# Side-chain substitutions in a minibinder against Lipase 3

The target is Lipase 3, possibly just one domain of the protein.

Target sequence: MPNSYLAPKGTPVTLLEYEHGGSTLIAEAFGEGDHTFLLLHGIGMGRSVYLDVVQRLKGRVIALDLPGFGEAPEPTRTLTMERHADLVAAYLRHVDAGPVVVIGHSMGSQIAAELAARHPSLVEGVILAGPTVDKAARNVGSQARYLLTDLVGERPLVIWRGAREYLRGGPHLIRKIRATIVHEPEDAFARIDCPVLVLRGEDDPLAPMSWCRAIIDAIPGADLQIIPDHGHGTLISDSAPAARMIQRFADAL

Its site is a mostly helical surface of hydrophobic side chains bordered by arginines. The binder has 65 residues, forming two helices joined by a loop.

Starting binder: GKKRREELKKVFELLLDELAKFKEETIEEVDNGDDDYDEEEKEWIKKDVKALYKEMKKLYKERFG

Co-folded model of the target and the binder:
Amino acid sequence: MPNSYLAPKGTPVTLLEYEHGGSTLIAEAFGEGDHTFLLLHGIGMGRSVYLDVVQRLKGRVIALDLPGFGEAPEPTRTLTMERHADLVAAYLRHVDAGPVVVIGHSMGSQIAAELAARHPSLVEGVILAGPTVDKAARNVGSQARYLLTDLVGERPLVIWRGAREYLRGGPHLIRKIRATIVHEPEDAFARIDCPVLVLRGEDDPLAPMSWCRAIIDAIPGADLQIIPDHGHGTLISDSAPAARMIQRFADAL
Amino acid sequence: GKKRREELKKVFELLLDELAKFKEETIEEVDNGDDDYDEEEKEWIKKDVKALYKEMKKLYKERFG
């Protein structure tokens, strides 16, 4: 039985383990409003990282643990970003949820872009937060360096606890990292037809300005917003600025 | 400040220790002939985990050395 991490106490919540084709995701859904926000976490994370931001969004929330992350069991084979997106699409159709505003953080941004490109009837808007992987840095060494550089701004104990959880995956973690690195989200960008907002923390070393500019150049009408005094974790802590930008984007759809 | 820098340094040292263990355990797991790894996959997993540790160690020296 999955845990309710995000829904406010006393709020009706739907918790679902959705299995399709040998892969399982976990969905926590709650709230009501004009928009459904679908939240996709980054590598090594789970839906629980979104506790701060979901309290600030006005609408229905669906937050996922992607296969092999959070409470979701390890799939028989490591999924590509495209296969993650197709599983998410299957889930959305199964629960008759849509069209959604998909919010992807880090690895989740690659999946969000693929979801919008491959399943446009399911997506009315896309938020790419701290989008990865910078074309200039698609290797394990650069990603490790930039992640560690970003962590300098975090509380030391939070870093330690997160890192131990991250490393529990063994070789599965390395496979998942490689799946993110070999993915070329540029092919998806050209096919996105709905509004797109790119969110970048001012100091985010994993999503440098040159990469974010390349993304908005590839997607007609995409907008870029910078969140001051933030690194890569704009949706994870101190998320009020990101939430306001997301809400304004959604309300204008 | 100064206290935050010392705390961060200690956390990075713990992280390097955990990453060293992770590297050794990952290499051992793939070398012990698990049916889930072909020879090409074993090689790039080992290469990548070594690169991860090497880069983290390098960054620690740059930041705190």

Residues numbered above 65, such as Leu148, Trp160 and Arg178 at the site, belong to the target; all lower numbers here are the binder's. The structures and outcomes are computed rather than measured, so every effect on binding is a prediction. Each mutant is built from and compared with the reference, the best design so far.

## Mutant 1: isoleucine in place of Glu29, alanine in place of Glu55

Glu29, in the first helix, touches target Pro171. Glu55, in the second, touches Gly141 and forms a salt bridge with Arg145. What does removing both charges do?

Result: The prediction is about level, and the starting binder remains the reference. Ile29 still meets Pro171, while Ala55 keeps only Gly141, suggesting that the bridge contributes little.

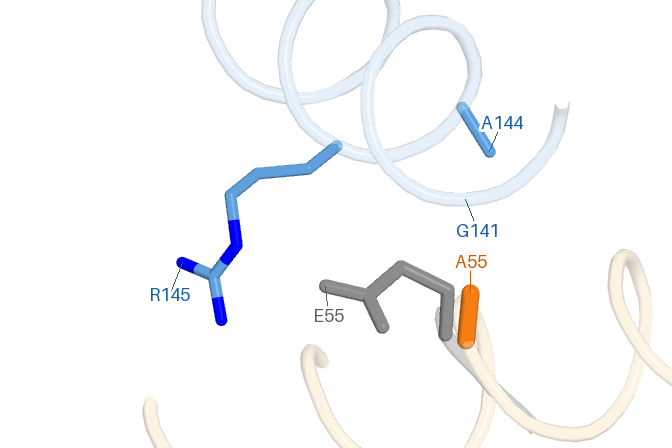
Alanine (orange) in place of Glu55 (gray), with target Gly141, Ala144 and Arg145 (blue). In every panel, a dashed line is a polar contact in that particular model; the text counts only contacts that most of the models share.

## Mutant 2: lysine in place of Leu14, phenylalanine in place of Leu59

Leu14 in the first helix lies against target Trp160, and Leu59 in the second against Leu148. How do a charge and a ring compare?

Result: This mutant comes out far ahead in the prediction and becomes the reference. Lys14 retains Trp160, and Phe59 spans Leu148, Thr149 and Val152. The ring's wider hydrophobic coverage is a likely cause, though neither substitution is tested alone.

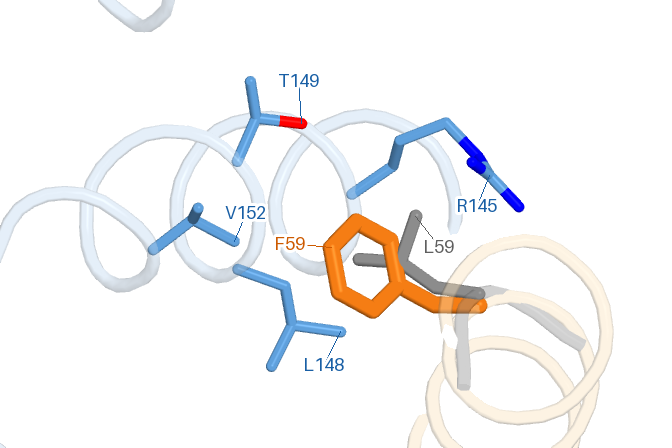
Phenylalanine in place of Leu59, with target Leu148, Thr149 and Val152.

## Mutant 3: histidine in place of Phe12, methionine in place of Glu55

Phe12, in the first helix, rests on target Leu148; Glu55 contacts Gly141, Ala144 and Arg145. What happens when both change?

Result: The pair falls far behind in the prediction. The binder cannot be placed reliably, leaving its contacts unknown. Since position 55 accepts alanine, the likelier problem is polar histidine facing a hydrophobic patch.

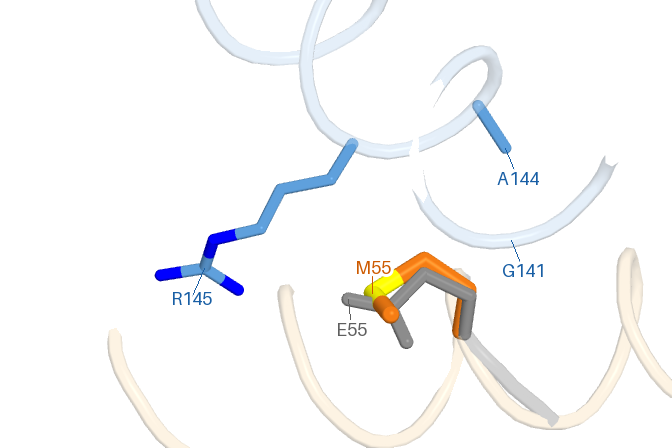
Methionine in place of Glu55, with target Gly141, Ala144 and Arg145.

## Mutant 4: serine in place of Glu7, aspartate in place of Lys14

Along the first helix, Glu7 grazes target Pro156 and Lys14 leans on Trp160. Does charge matter here?

Result: Little changes in the prediction, so the reference stays. Ser7 touches Pro156 and Asp14 touches Trp160. Position 14 apparently accepts either charge, which points toward Phe59 as the source of the earlier gain.

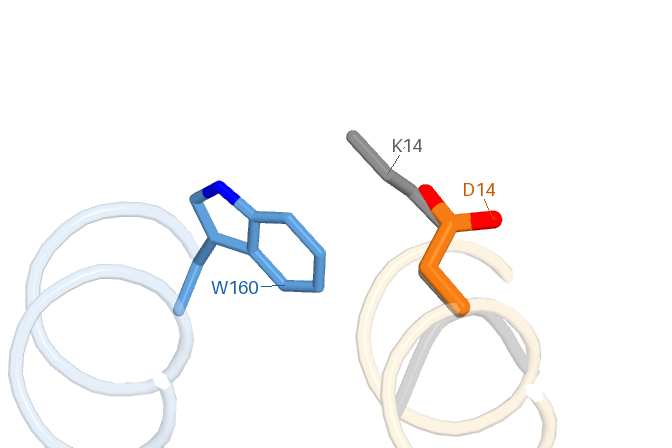
Aspartate in place of Lys14, with target Trp160.

## Mutant 5: tyrosine in place of Glu18, lysine in place of Glu29

These first-helix glutamates contact target Trp160 and Pro171, respectively. What follows from adding a ring and reversing a charge?

Result: The mutant roughly ties in the prediction and is not kept. Tyr18 reaches Trp160, Arg164 and Leu167, while Lys29 stays on Pro171. The added contacts bring no evident benefit.

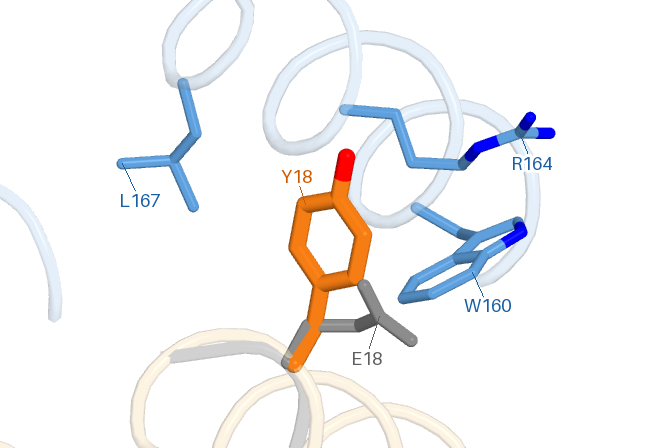
Tyrosine in place of Glu18, with target Trp160, Arg164 and Leu167.

## Mutant 6: proline in place of Leu15, histidine in place of Arg63

Leu15, midway along the first helix, meets target Trp160 and Ala163. Arg63, near the binder's end, meets Val152. How do their replacements fare?

Result: They come out far behind in the prediction. Pro15 keeps only Trp160, His63 has no lasting contact, and binder Val11 loses Ile159 and Trp160. Proline cannot donate a backbone hydrogen bond and probably distorts the helix, though His63 may contribute.

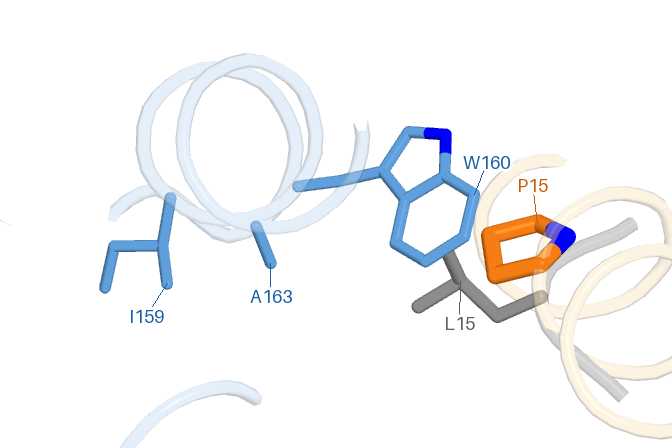
Proline in place of Leu15, with target Ile159, Trp160 and Ala163.

## Mutant 7: phenylalanine in place of Val30, asparagine in place of Glu55

Val30, late in the first helix, touches target Pro171, while Glu55 pairs with Arg145. What do extra bulk and a neutral amide bring?

Result: The prediction puts this mutant far behind. Phe30 retains Pro171 and Asn55 hydrogen-bonds to Arg145, but binder Phe22 loses Leu173 and Val49 loses Ile174. The larger ring may unsettle the surrounding packing.

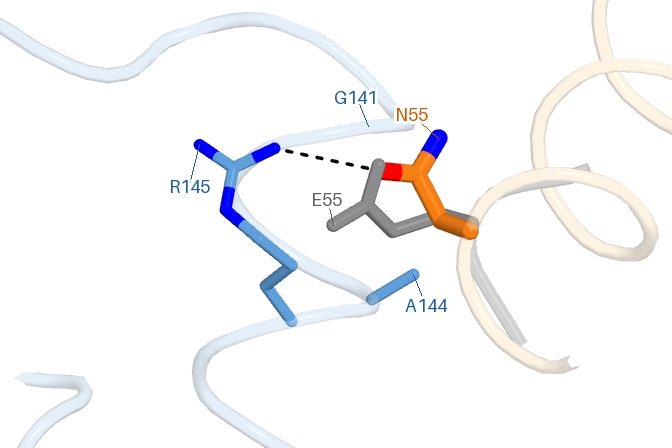
Asparagine in place of Glu55, with target Gly141, Ala144 and Arg145.

## Mutant 8: leucine in place of Trp44, alanine in place of Glu55

In the second helix, Trp44 covers target Ile174, Arg175 and Arg178, and Glu55 bridges to Arg145. What if both shrink?

Result: The predicted standing hardly moves, and the reference holds. Leu44 keeps only Arg178 and Ala55 only Gly141. Binder Asp36 gains contacts with target Thr76 and Arg77, perhaps compensating.

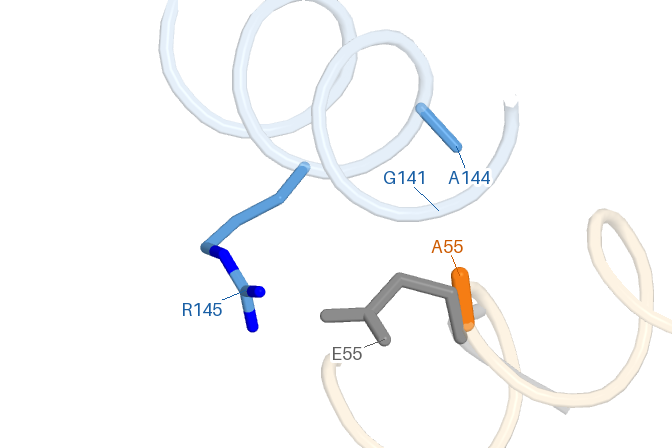
Alanine in place of Glu55, with target Gly141, Ala144 and Arg145.

## Mutant 9: valine in place of Leu15, threonine in place of Met56

Leu15 sits against target Trp160 and Ala163, and Met56, in the second helix, against Leu148. How do shorter side chains compare?

Result: The mutant comes out ahead in the prediction, and both substitutions join the reference. Val15 and Thr56 keep the same partners, while binder Phe12 gains Val152 and Ile159. Smaller neighbors may let that ring settle closer, although their separate effects are unknown.

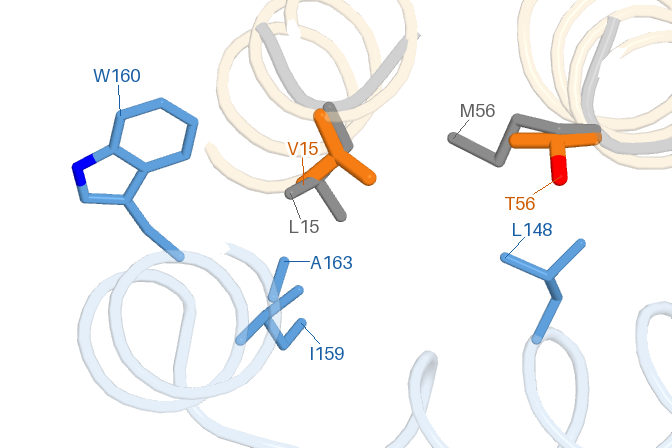
Valine in place of Leu15 and threonine in place of Met56, with target Leu148, Ile159, Trp160 and Ala163.

## Mutant 10: histidine in place of Arg5, alanine in place of Glu18

Arg5, early in the first helix, has no consistent target partner; Glu18 touches Trp160. Does replacing them matter?

Result: The two designs finish about even in the prediction, leaving the reference unchanged. His5 remains unengaged and Ala18 still meets Trp160. Accepting both alanine and tyrosine, position 18 looks permissive.

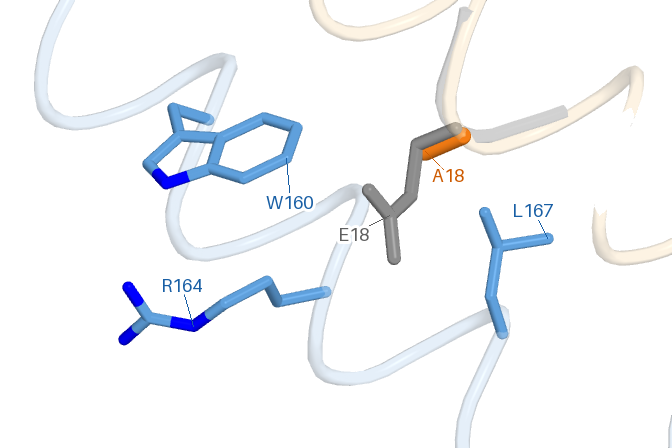
Alanine in place of Glu18, with target Trp160, Arg164 and Leu167.

## Mutant 11: isoleucine in place of Glu29, alanine in place of Glu55

Glu29 contacts target Pro171, and Glu55 contacts Gly141, Ala144 and Arg145. How does the first mutant's pair behave in the current reference?

Result: Again the prediction is about level, and neither is kept. Ile29 retains Pro171 and Ala55 only Gly141, further evidence that this salt bridge is dispensable.

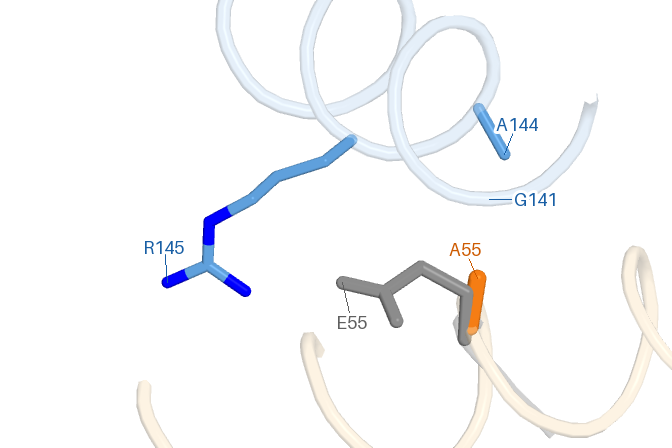
Alanine in place of Glu55, with target Gly141, Ala144 and Arg145.

## Mutant 12: glutamate in place of Asp36, lysine in place of Arg63

Asp36, in the loop, hydrogen-bonds through its backbone to target Arg175, and Arg63 touches Val152. What do charge-preserving substitutions do?

Result: They make little predicted difference, and the reference stands. Both contacts persist, plausibly because glutamate offers the same backbone and lysine a similar hydrocarbon stem.

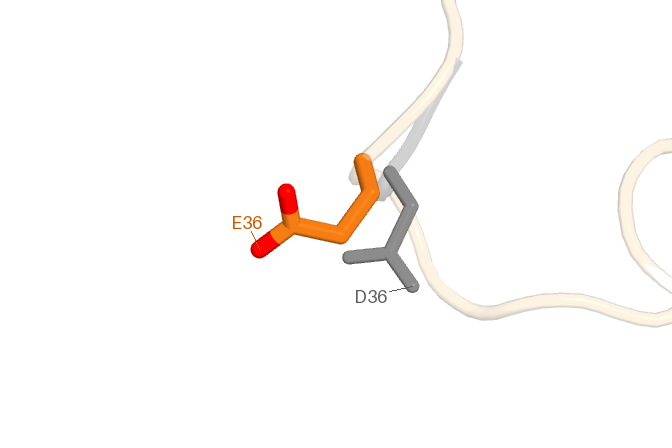
Glutamate in place of Asp36, with no target residue near enough to show.

## Mutant 13: valine in place of Arg4, glutamate in place of Val30

Arg4, early in the first helix, hydrogen-bonds to the target backbone at Val152 and Glu154. Val30 now lacks a stable contact. What does changing both ends of this helix do?

Result: The mutant lands far behind in the prediction. Val4 touches Pro156, Glu30 finds no steady partner, and the binder shifts, with Phe12 losing Leu148. Arginine's hydrogen bonds may hold the helix in position, though Glu30 could also matter.

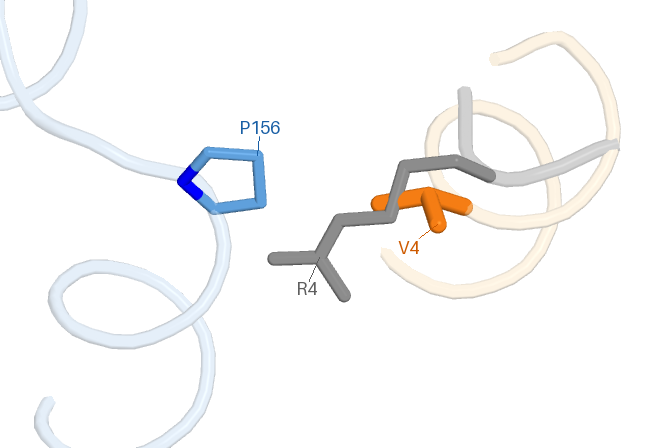
Valine in place of Arg4 near target Pro156, with the old binder overlaid on the new pose.

## Mutant 14: leucine in place of Arg4, histidine in place of Phe59

Arg4 bonds to the target backbone, while Phe59 covers Leu148, Thr149 and Val152. How do an aliphatic chain and a polar ring serve?

Result: In the prediction, they finish far behind. Leu4 touches Pro156 without the hydrogen bonds, and His59 keeps only Leu148. Either loss could explain the drop.

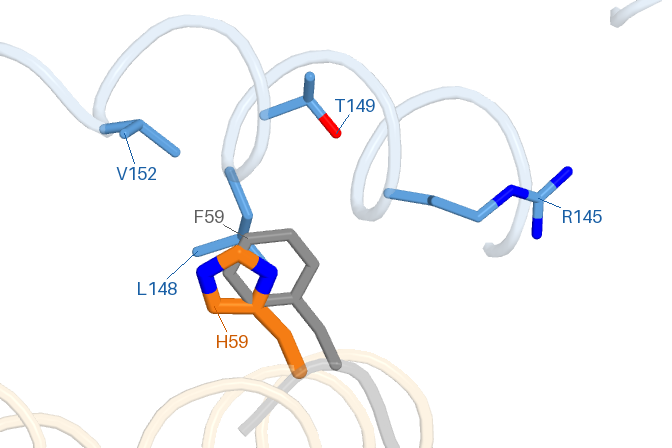
Histidine in place of Phe59, with target Leu148, Thr149 and Val152.

## Mutant 15: aspartate in place of Glu41, leucine in place of Trp44

Early in the second helix, Glu41 forms a salt bridge with target Arg175, and Trp44 contacts Ile174, Arg175 and Arg178. What does trimming both do?

Result: The prediction shows a near tie, so the reference remains. Asp41 pairs with Arg178, Leu44 touches that same arginine, and binder Asp35 takes over Arg175. These charged partners appear interchangeable.

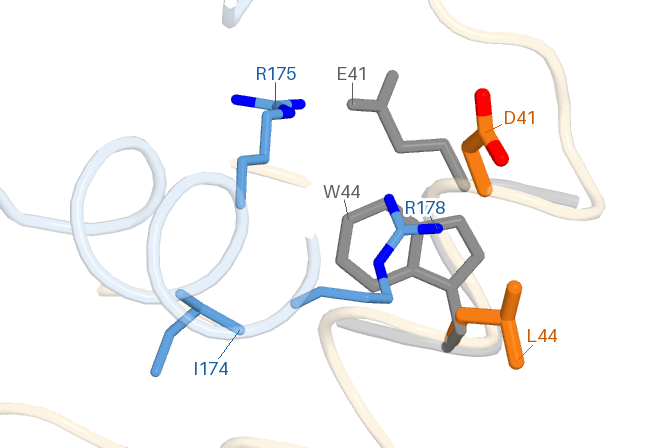
Leucine in place of Trp44 and aspartate in place of Glu41, with target Ile174, Arg175 and Arg178.

## Mutant 16: tyrosine in place of Thr26, aspartate in place of Glu41

Thr26, in the first helix, just brushes target Pro171, and Glu41 pairs with Arg175. What if one grows while the other shortens?

Result: This mutant comes out behind in the prediction. Tyr26 contacts Ile174 and hydrogen-bonds to the Pro171 backbone, but Asp41 has no steady partner, and binder Asp36, Tyr37 and Ile45 lose contacts. Since Asp41 is tolerated alongside Leu44, crowding by tyrosine is a plausible cause.

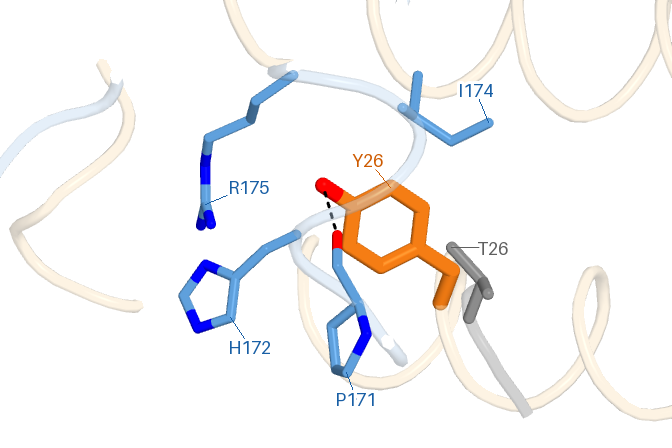
Tyrosine in place of Thr26, with target Pro171, His172, Ile174 and Arg175.

## Mutant 17: leucine in place of Phe22, phenylalanine in place of Asp48

Phe22, in the first helix, spans target Leu167, Gly170, Leu173 and Ile174. Asp48, in the second, touches Val140 and bridges to Arg178. What comes of relocating the ring?

Result: The prediction leaves this pair far behind. Leu22 keeps only Leu167 and Gly170, while Phe48 meets Val140, Ile174 and Ile177 but forms no salt bridge. Reduced packing at 22 and lost charge at 48 may both count.

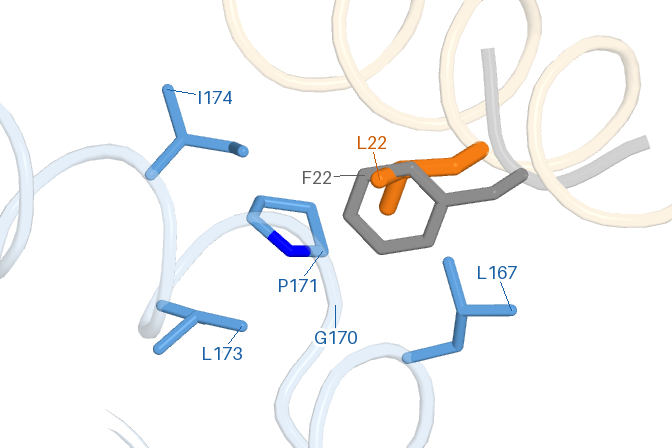
Leucine in place of Phe22, with target Leu167, Gly170, Leu173 and Ile174.

## Mutant 18: valine in place of Glu29, tyrosine in place of Asp48

Glu29 rests on target Pro171, and Asp48 pairs with Arg178. How does a ring at 48 fare with Phe22 present?

Result: It too comes out far behind in the prediction. Val29 only grazes Pro171; Tyr48 contacts Val140, Ile174 and Ile177. Position 29 tolerates other substitutions, so the lost bridge or added bulk at 48 is the likelier cause.

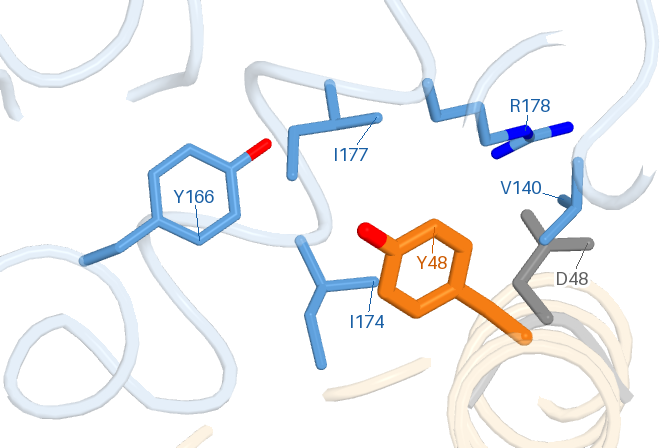
Tyrosine in place of Asp48, with target Val140, Ile174, Ile177 and Arg178.

## The final design and what the target wants

Mutant 9 is the best overall, far ahead of the start in the prediction. It carries Lys14, Val15, Thr56 and Phe59.

Final binder: GKKRREELKKVFEKVLDELAKFKEETIEEVDNGDDDYDEEEKEWIKKDVKALYKETKKFYKERFG

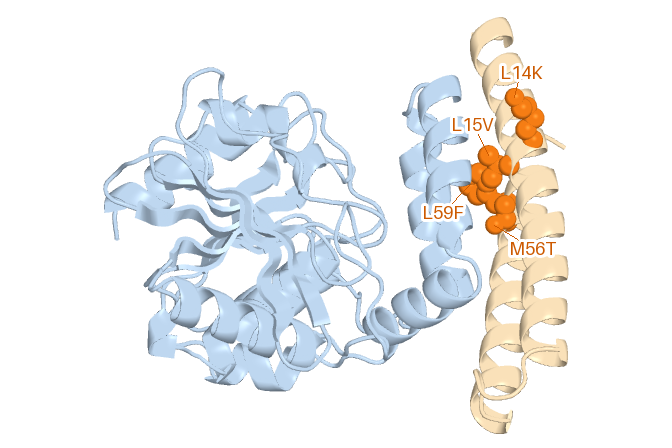
The final complex, with the target pale blue, the binder pale orange and the substituted side chains as orange spheres.

The predictions favor hydrophobic rings at binder positions 12 and 59, covering target Leu148 and Val152, and at 22, covering Leu167 through Ile174. Compact Val15 and Thr56 suit the neighboring space. At the margins, they favor Arg4 bonding to the target backbone and a small acid at 48 facing Arg178. Positions 14, 18, 29 and 44 allow variation, and 55 accepts alanine.

Because substitutions come in pairs, these assignments remain inferences. The predictions argue against histidine at 12 or 59, proline at 15, aliphatic residues at 4, and bulky rings at 26, 30 or 48, even where those rings add contacts.